# Fitting a minibinder to a putative pre-16S rRNA nuclease

The surface this binder covers is mostly helical, with a strand and loops along its edge. Hydrophobic side chains line the middle, and polar and charged ones sit around them. It belongs to a putative pre-16S rRNA nuclease from Planctomycetota, and the binder is an 82-residue miniprotein with four helices.

Target sequence: MASKSQPDQPLPTRGRLLGLDYGTKRVGLALSNLDQTIATPHETYHRRDLVQDARYLARVVQEYTVVGLVVGLPVHMSGDEGEKAREARAFGNWAAQATGKPVVFTDERYTTAQANEHLAAAQVSPKKRQALRDMLAAQILLQSYLDSTRRNSEPGALA

Starting binder: QLTREDVMEKFRDLFRFFAEANLISSKEAEDIVDAFDSADDDQLAALFVFLLIRMPKLDDSARRRFQKYLRAFLDELAEREQ

Structure prediction before any mutation:
């Protein structure tokens, strides 16, 4: 169903959230602030193996006191889910278990295209665009989640 | 020619002005400026690109200043790649 309103949240509404842009070789990371109003890019993590990847994610979660994970689903531009979306779901469920934190999944079919478009519009060099794309994509998907939860709350009722 | 630190100081001043103008909260401005101090240049480039697009209430003058500082930052970064 195409509902855009999700008033119930499985994630805490306060505390830092970690946004994850899944990839087979790299994972883009972004962090929210404590009040969950703004996402900032954090890192592009170059994956090694599942043990080292789990240690890395657990370390980020501990260091920043992360309370929840937001994982992007790379849906095709047509809207179809394919092997990449299944891999992202498996990654998110694995990350939730590795960190002990709840996870939600968010549609990112336009997030990578938006990241590339924004970097190109800012005239970032092609080489630098490759380096920044994953963490910017993570930032965009995380901010989209934050905006959706805020828009579903009444204005001025965030306290 | 602006140095990296000159550009960063102009960005800090700009975000403090945004808070004074109620375009963002004072807390948001502090969080953003704090991120400048701990962020590497790739994190800053991504952050500035994102913030420019997500600041919909900027008037034309403020937007042009933001774009000017972003251009200066990206040019400095590109020169160091050589």

All structures and binding effects here are computed, and none was measured in the lab. A script chooses the mutations and applies them to the working design, the best one so far. Mutations carry forward only when they improve on it.

## K10G, I53L, K57E and R71M

Binder I53 in helix 3 rests against target H118, and R71 in helix 4 hydrogen-bonds to target Q123 and the backbone of A122. What happens when both change, along with two lysines that have no steady partner?

Predicted binding is far weaker, and the binder has no reliable placement. Methionine cannot make arginine's hydrogen bonds and glycine may loosen helix 1, but these effects cannot be separated.

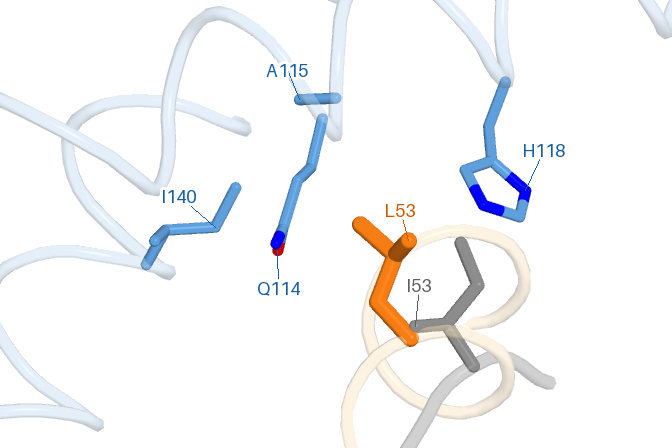
I53L near target Q114, A115, H118 and I140, with the old side chain gray, the new one orange and target residues blue. These views use one predicted model apiece and draw its polar contacts as dashes; some don't hold up in repeat predictions, and the text doesn't count them.

## F50Y and L74A

Binder F50 sits among target L136, Q139, I140 and Q143, while L74 meets target V124. How does the design respond to a hydroxyl on the ring and a trimmed leucine?

Computed binding goes down sharply, leaving the pose uncertain. The hydroxyl may be costly to bury, and alanine offers less hydrophobic surface.

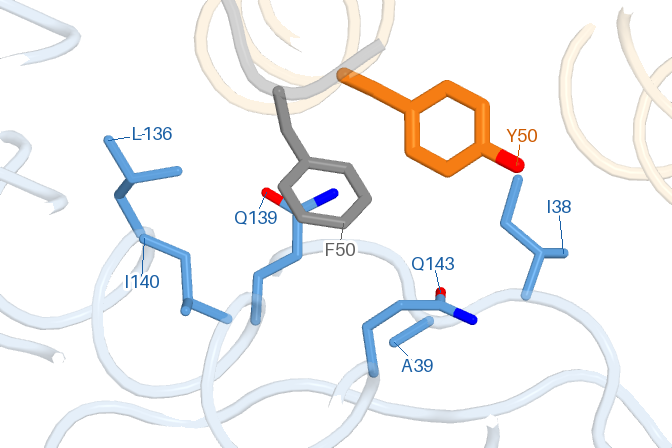
F50Y, overlaid on the earlier pose, among target L136, Q139, I140 and Q143.

## V49R, I53L, R54Q and R71L

Binder V49 touches target H118 and L119, I53 shares H118, R54 forms a salt bridge with target D147, and R71 bonds to target A122 and Q123. What comes of redistributing the arginines?

This design is predicted to bind far worse. It docks differently: R49 takes over target D147, L53 meets H118, Q54 grazes target A122, and L71 brushes target R16, L31 and T40. Putting charge on a hydrophobic face may encourage the rearrangement.

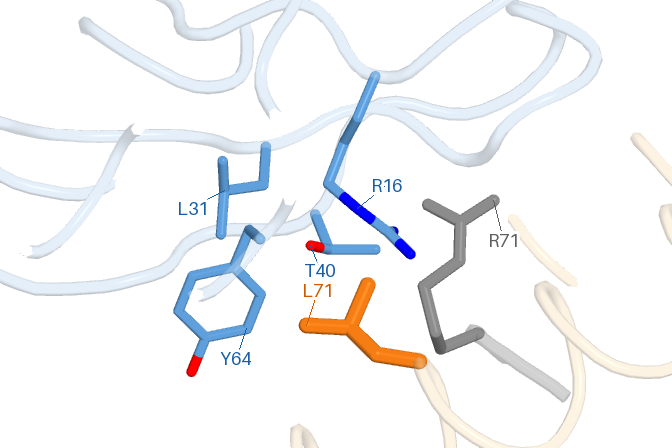
R71L near target R16, L31, T40 and Y64, with the old binder overlaid on the new pose.

## F50Y and I53L

What do two conservative mutations do in helix 3, where F50 lies against target L136 and I140, and I53 against target H118?

Predicted binding is much weaker, and no clear pose emerges. Binder L74 is intact this time, so suspicion falls on the tyrosine, though it is not tested alone.

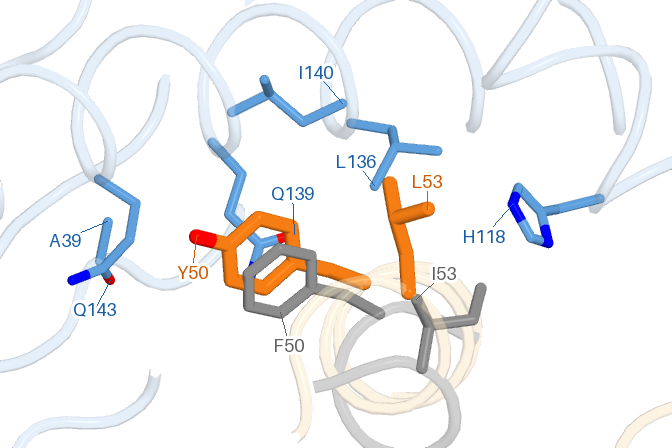
F50Y and I53L beside target H118, L136, Q139, I140 and Q143.

## A46Q, F50L, R71Y and L74I

Binder A46 tucks against target P41 and M135, one turn from F50 and its pocket. R71 and L74 hold the target's A122 to V124 stretch. What if both patches are reshaped?

Computed binding goes down steeply, with no dependable docking position. Glutamine may crowd the alanine's space, while leucine probably fills the ring's pocket incompletely.

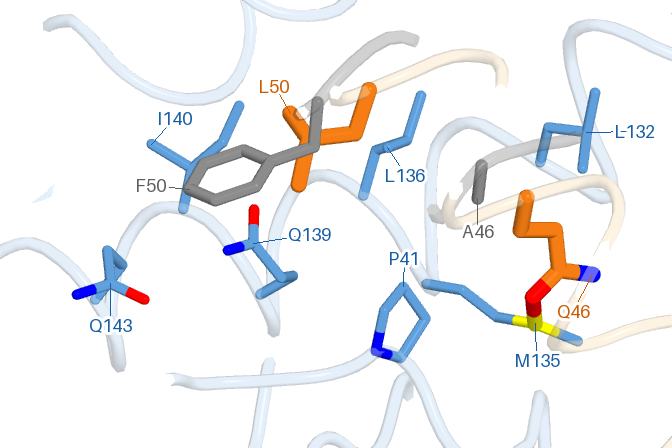
A46Q and F50L with target P41, M135, L136 and I140.

## R12E and I53L

Binder R12 in helix 1 has no steady target contact, while I53 leans on target H118. Does a charge reversal matter when paired with a swap to leucine?

The pair is predicted to bind far worse. The binder shifts, L53 lands on target Q143 and S144, and A46 leaves target M135. E12 has no lasting partner either, so any effect it has is probably indirect.

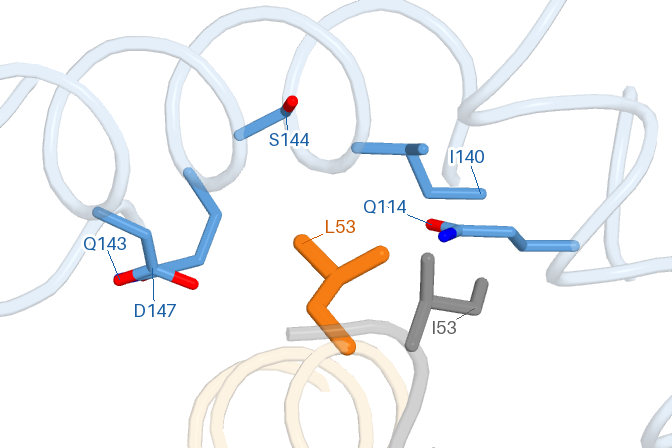
I53L near target I140, Q143 and S144, with the old binder superimposed on the new pose.

## F50Y, I53Y, R71T and L77E

Binder F50 and I53 cover the target from I140 across to H118. R71 bonds to target A122 and Q123, and L77 lies along target K128. How do two tyrosines, a threonine and a glutamate fare here?

Predicted binding is far weaker, and the pose is unresolved. Glutamate could in principle pair with the lysine, but extra bulk and polarity on helix 3 may outweigh that.

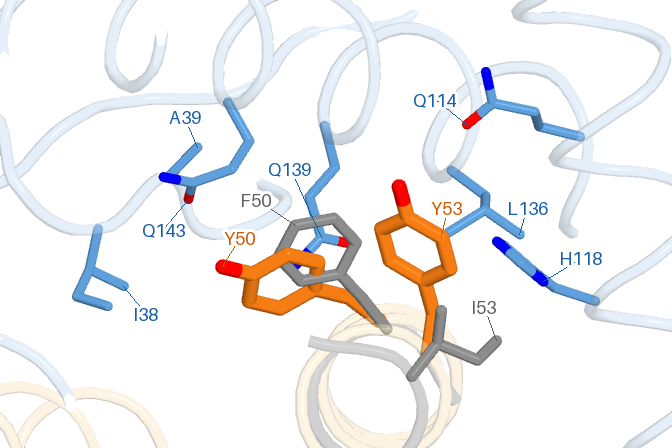
F50Y and I53Y near target Q114, H118, L136, Q139 and Q143.

## E28A, D31E, Q43L and L77S

Binder D31 hydrogen-bonds to target N33, Q43 to the backbone of target H42, and L77 touches target K128. E28 has no regular partner. What follows from changing these outlying positions?

Computed binding goes down a long way, and the binder cannot be placed with confidence. One possible cause is that leucine's side chain cannot replace the hydrogen bond from Q43.

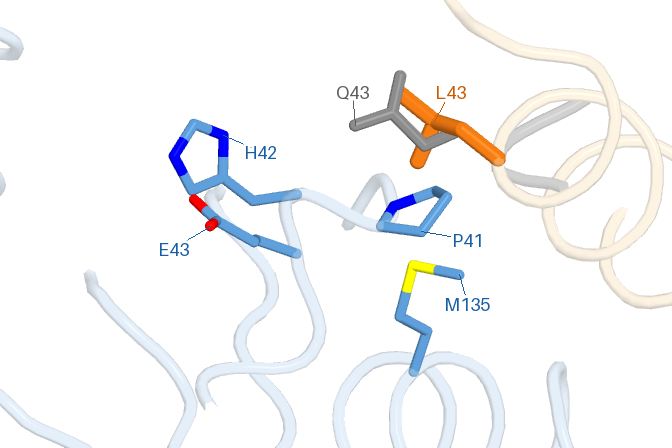
Q43L beside target P41, H42, E43 and M135.

## L70F and E81D

In binder helix 4, L70 only skims target A122, and E81 forms a salt bridge with target K128. What if the first grows and the second shortens?

The design is predicted to bind worse. F70 settles against A122 and some contacts form elsewhere, but D81 loses the bridge and A46 loses target M135. Aspartate may be too short to reach the lysine.

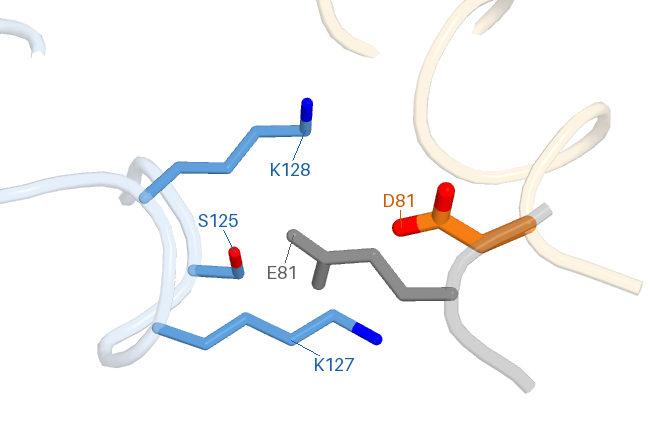
E81D with target S125, K127 and K128.

## I32L, L47V, L51V and R71L

Binder I32 touches target I38, L47 touches target P41, and R71 bonds to target A122 and Q123. L51 makes no steady contact. How does a new set of leucines and valines do?

Predicted binding is much weaker, without a trustworthy pose. Two valines, which favor helices less than leucine does, could unsettle helix 3 just as the arginine's bonds disappear.

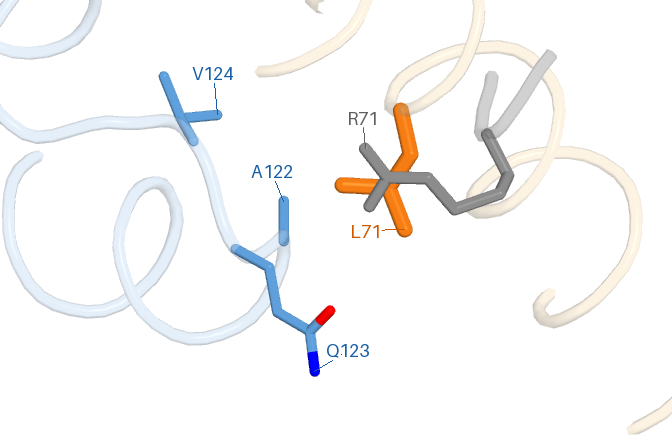
R71L beside target A122, Q123 and V124.

## E28N, F50Y, L74A and E79R

Binder F50 faces the pocket around target I140, and L74 faces target V124. What happens when their mutations are combined with changes at E28 and E79, which lack steady partners?

Computed binding goes down heavily, and the placement is uncertain. The added mutations apparently cannot offset the F50Y and L74A pair.

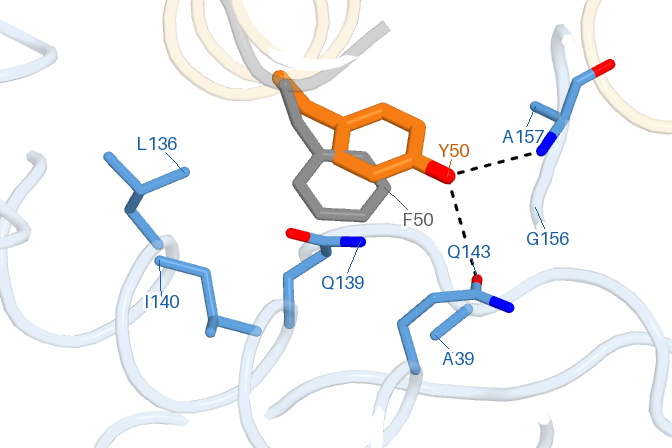
F50Y among target L136, Q139, I140 and Q143.

## D31A and L47M

Binder D31 hydrogen-bonds to target N33, and L47 rests on target P41. What is the effect of removing the acid and making the hydrophobe more flexible?

Predicted binding is about the same, so neither mutation is kept. M47 holds P41, while A31 only grazes target N33 and I38. The hydrogen bond seems dispensable, or is offset by new contacts from binder E28 to target T37 and binder R54 to target Q143.

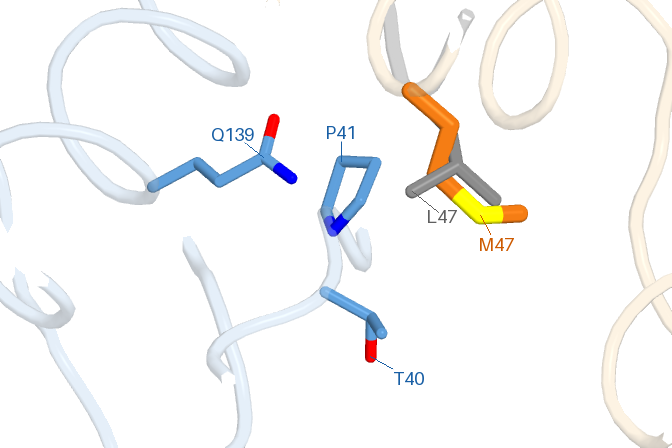
L47M near target T40, P41 and Q139.

## L47M and E81M

What if methionine replaces both binder L47, on target P41, and binder E81, the salt-bridge partner of target K128?

Computed binding goes down. Both methionines keep those neighbors, but M81 has no charge to offer. Among other shifts, binder A46 loses target M135 and R71 its bond to target Q123. As with E81D, the missing bridge is a plausible cause.

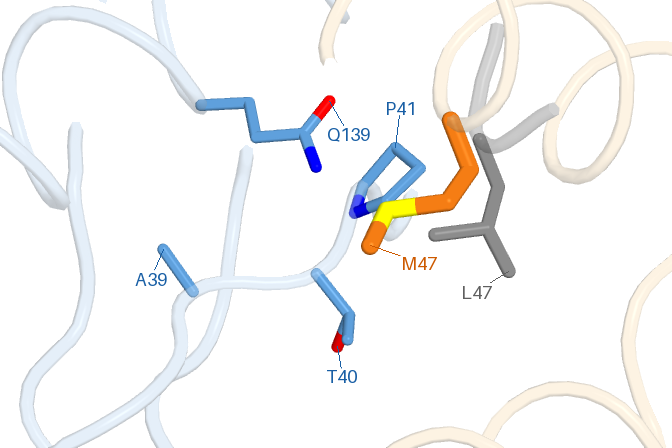
L47M with target A39, T40, P41 and Q139.

## A46V, I53L, L74A and L77T

Binder A46 meets target P41 and M135, I53 meets target H118, and L74 and L77 meet target V124 and K128. How does more bulk on helix 3 combine with less on helix 4?

This design is predicted to bind far worse. Yet V46 adds target L132 and L136, L53 adds target Q114, A115 and I140, and A74 and T77 keep their partners. The contacts do not readily explain the drop, although binder F50 loses target L136, perhaps crowded out by the valine.

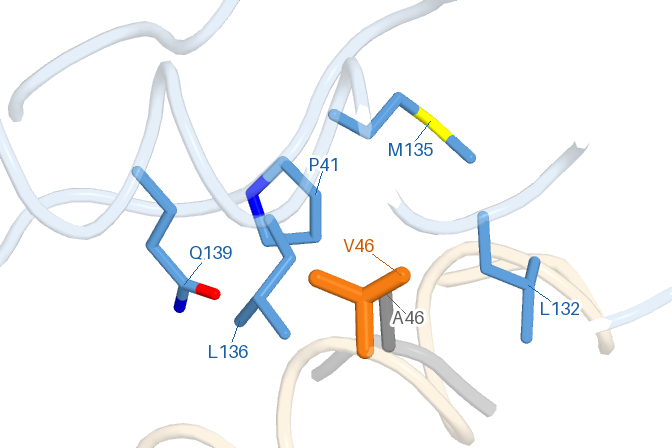
A46V among target P41, L132, M135, L136 and Q139.

## D42Y, L47H, F50S and R71T

Binder D42 pairs with target K128, L47 covers target P41, F50 fills its pocket, and R71 bonds to target A122 and Q123. What if all four change their chemistry?

Predicted binding is far weaker, with no settled pose. Serine and histidine probably serve the hydrophobic center poorly, and tyrosine cannot keep the salt bridge.

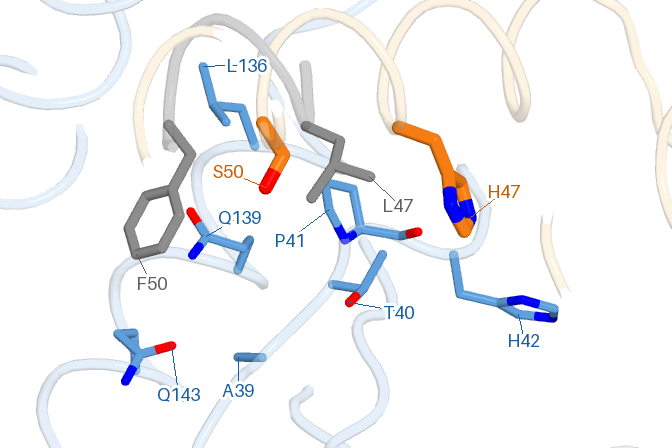
F50S and L47H near target P41, L136, Q139 and Q143.

## A39K, L47M, I53L and D75K

Binder A39, in the loop before helix 3, and D75, in helix 4, have no steady partners. L47 and I53 touch target P41 and H118. What do two lysines and two hydrophobic swaps bring?

Computed binding goes up, and all four mutations enter the working design. K39 hydrogen-bonds to target T40 and the backbone of P41, and M47 lies against both. L53 moves to target Q114 and A115, while K75 brushes target A122. Some contacts lapse, including binder R71's bond to target Q123.

The added grip on the target's strand may explain the gain, though no mutation is isolated. I53L, until now seen only in weaker predictions, is evidently acceptable in this company.

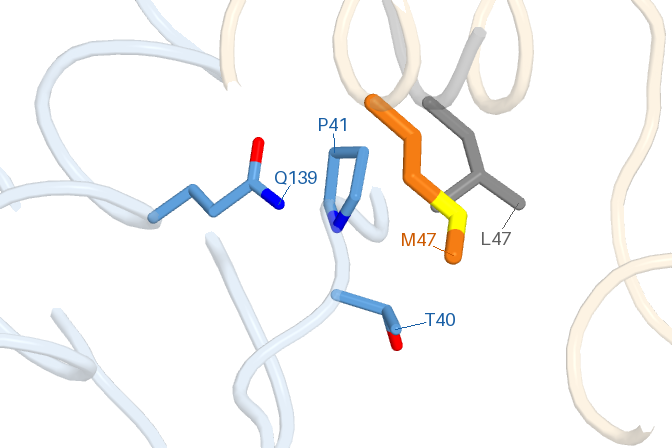
L47M beside target T40, P41 and Q139.

## A45V, M47T, E81K and Q82Y

In the new working design, A45 touches target L132 and M47 covers target T40 and P41. Binder E81 hydrogen-bonds to target S125 and lies against K128, while Q82 has no steady contact. What comes of altering helix 3 and the tail together?

The result is predicted to bind far worse, and its pose is unclear. K81 may repel target K128, and threonine may be too short to cover the strand.

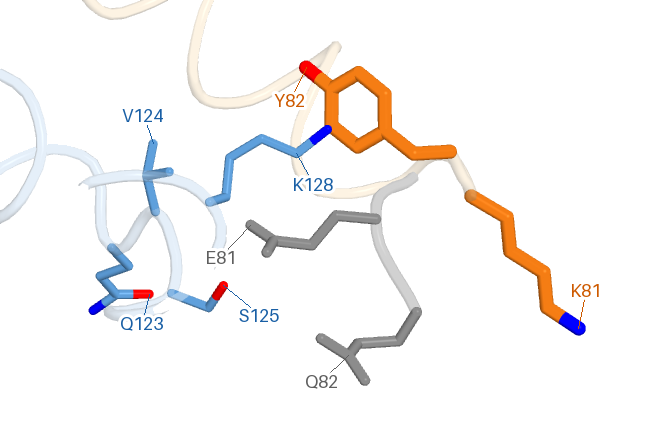
E81K and Q82Y, overlaid on the earlier pose, near target Q123, V124, S125 and K128.

## D6E and I32W

Binder I32 in helix 2 touches target I38, and D6 in helix 1 has no steady partner. What happens when both grow?

Predicted binding is stronger, and both mutations are kept. W32 stays on I38 and binder I24 gains target L158, although K39 loses its bond to the target's P41 backbone. E6 has no lasting target contact, so tryptophan's broad ring is the likelier contributor, but the two are not tested separately.

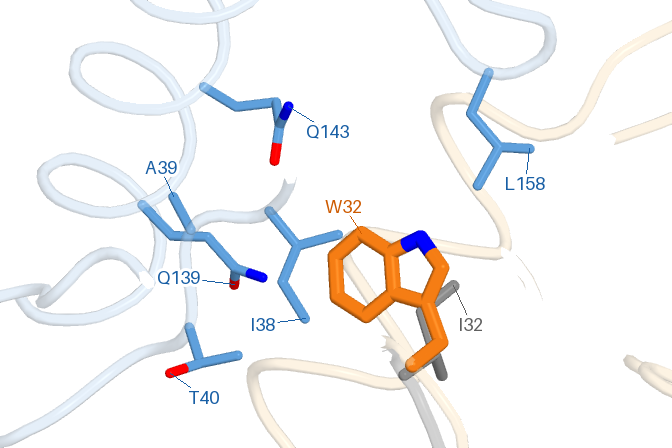
I32W near target I38, A39, T40, Q139, Q143 and L158.

## The design with D6E, I32W, A39K, L47M, I53L and D75K

This last working design is the best overall, and it is predicted to bind far better than the starting binder.

Final binder: QLTREEVMEKFRDLFRFFAEANLISSKEAEDWVDAFDSKDDDQLAAMFVFLLLRMPKLDDSARRRFQKYLRAFLKELAEREQ

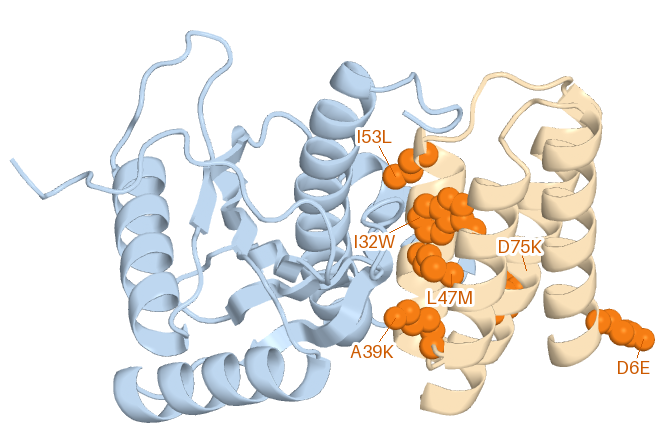
The whole final complex, with the target pale blue, the binder pale orange and side chains that differ from the start as orange spheres.

## What this target wants from a binder

The predictions favor a hydrophobic face on binder helix 3. Phenylalanine at 50 sits among target L136, Q139, I140 and Q143, a small alanine at 46 fits against target P41 and M135, and aliphatic side chains at 49 and 53 cover target A115.

Along the target's I38 to H42 stretch, they favor a binder with a large aromatic at 32, lysine at 39, methionine at 47 and a hydrogen-bonding glutamine at 43. Complementary charges frame the center, with binder D42 and E81 near target K128 and binder R54 at target D147. On helix 4, L74 and K75 meet target A122.

Predicted binding is weaker in every design that replaces binder A46, F50, R71, L74, L77 or E81. Those mutations always come with others, and R71 and L77 are not among the final contacts, so the evidence for each is indirect. Overall, the predictions argue against adding polarity to the hydrophobic center, crowding position 46, trimming the helix 4 leucines, and shortening, neutralizing or reversing the acid at 81.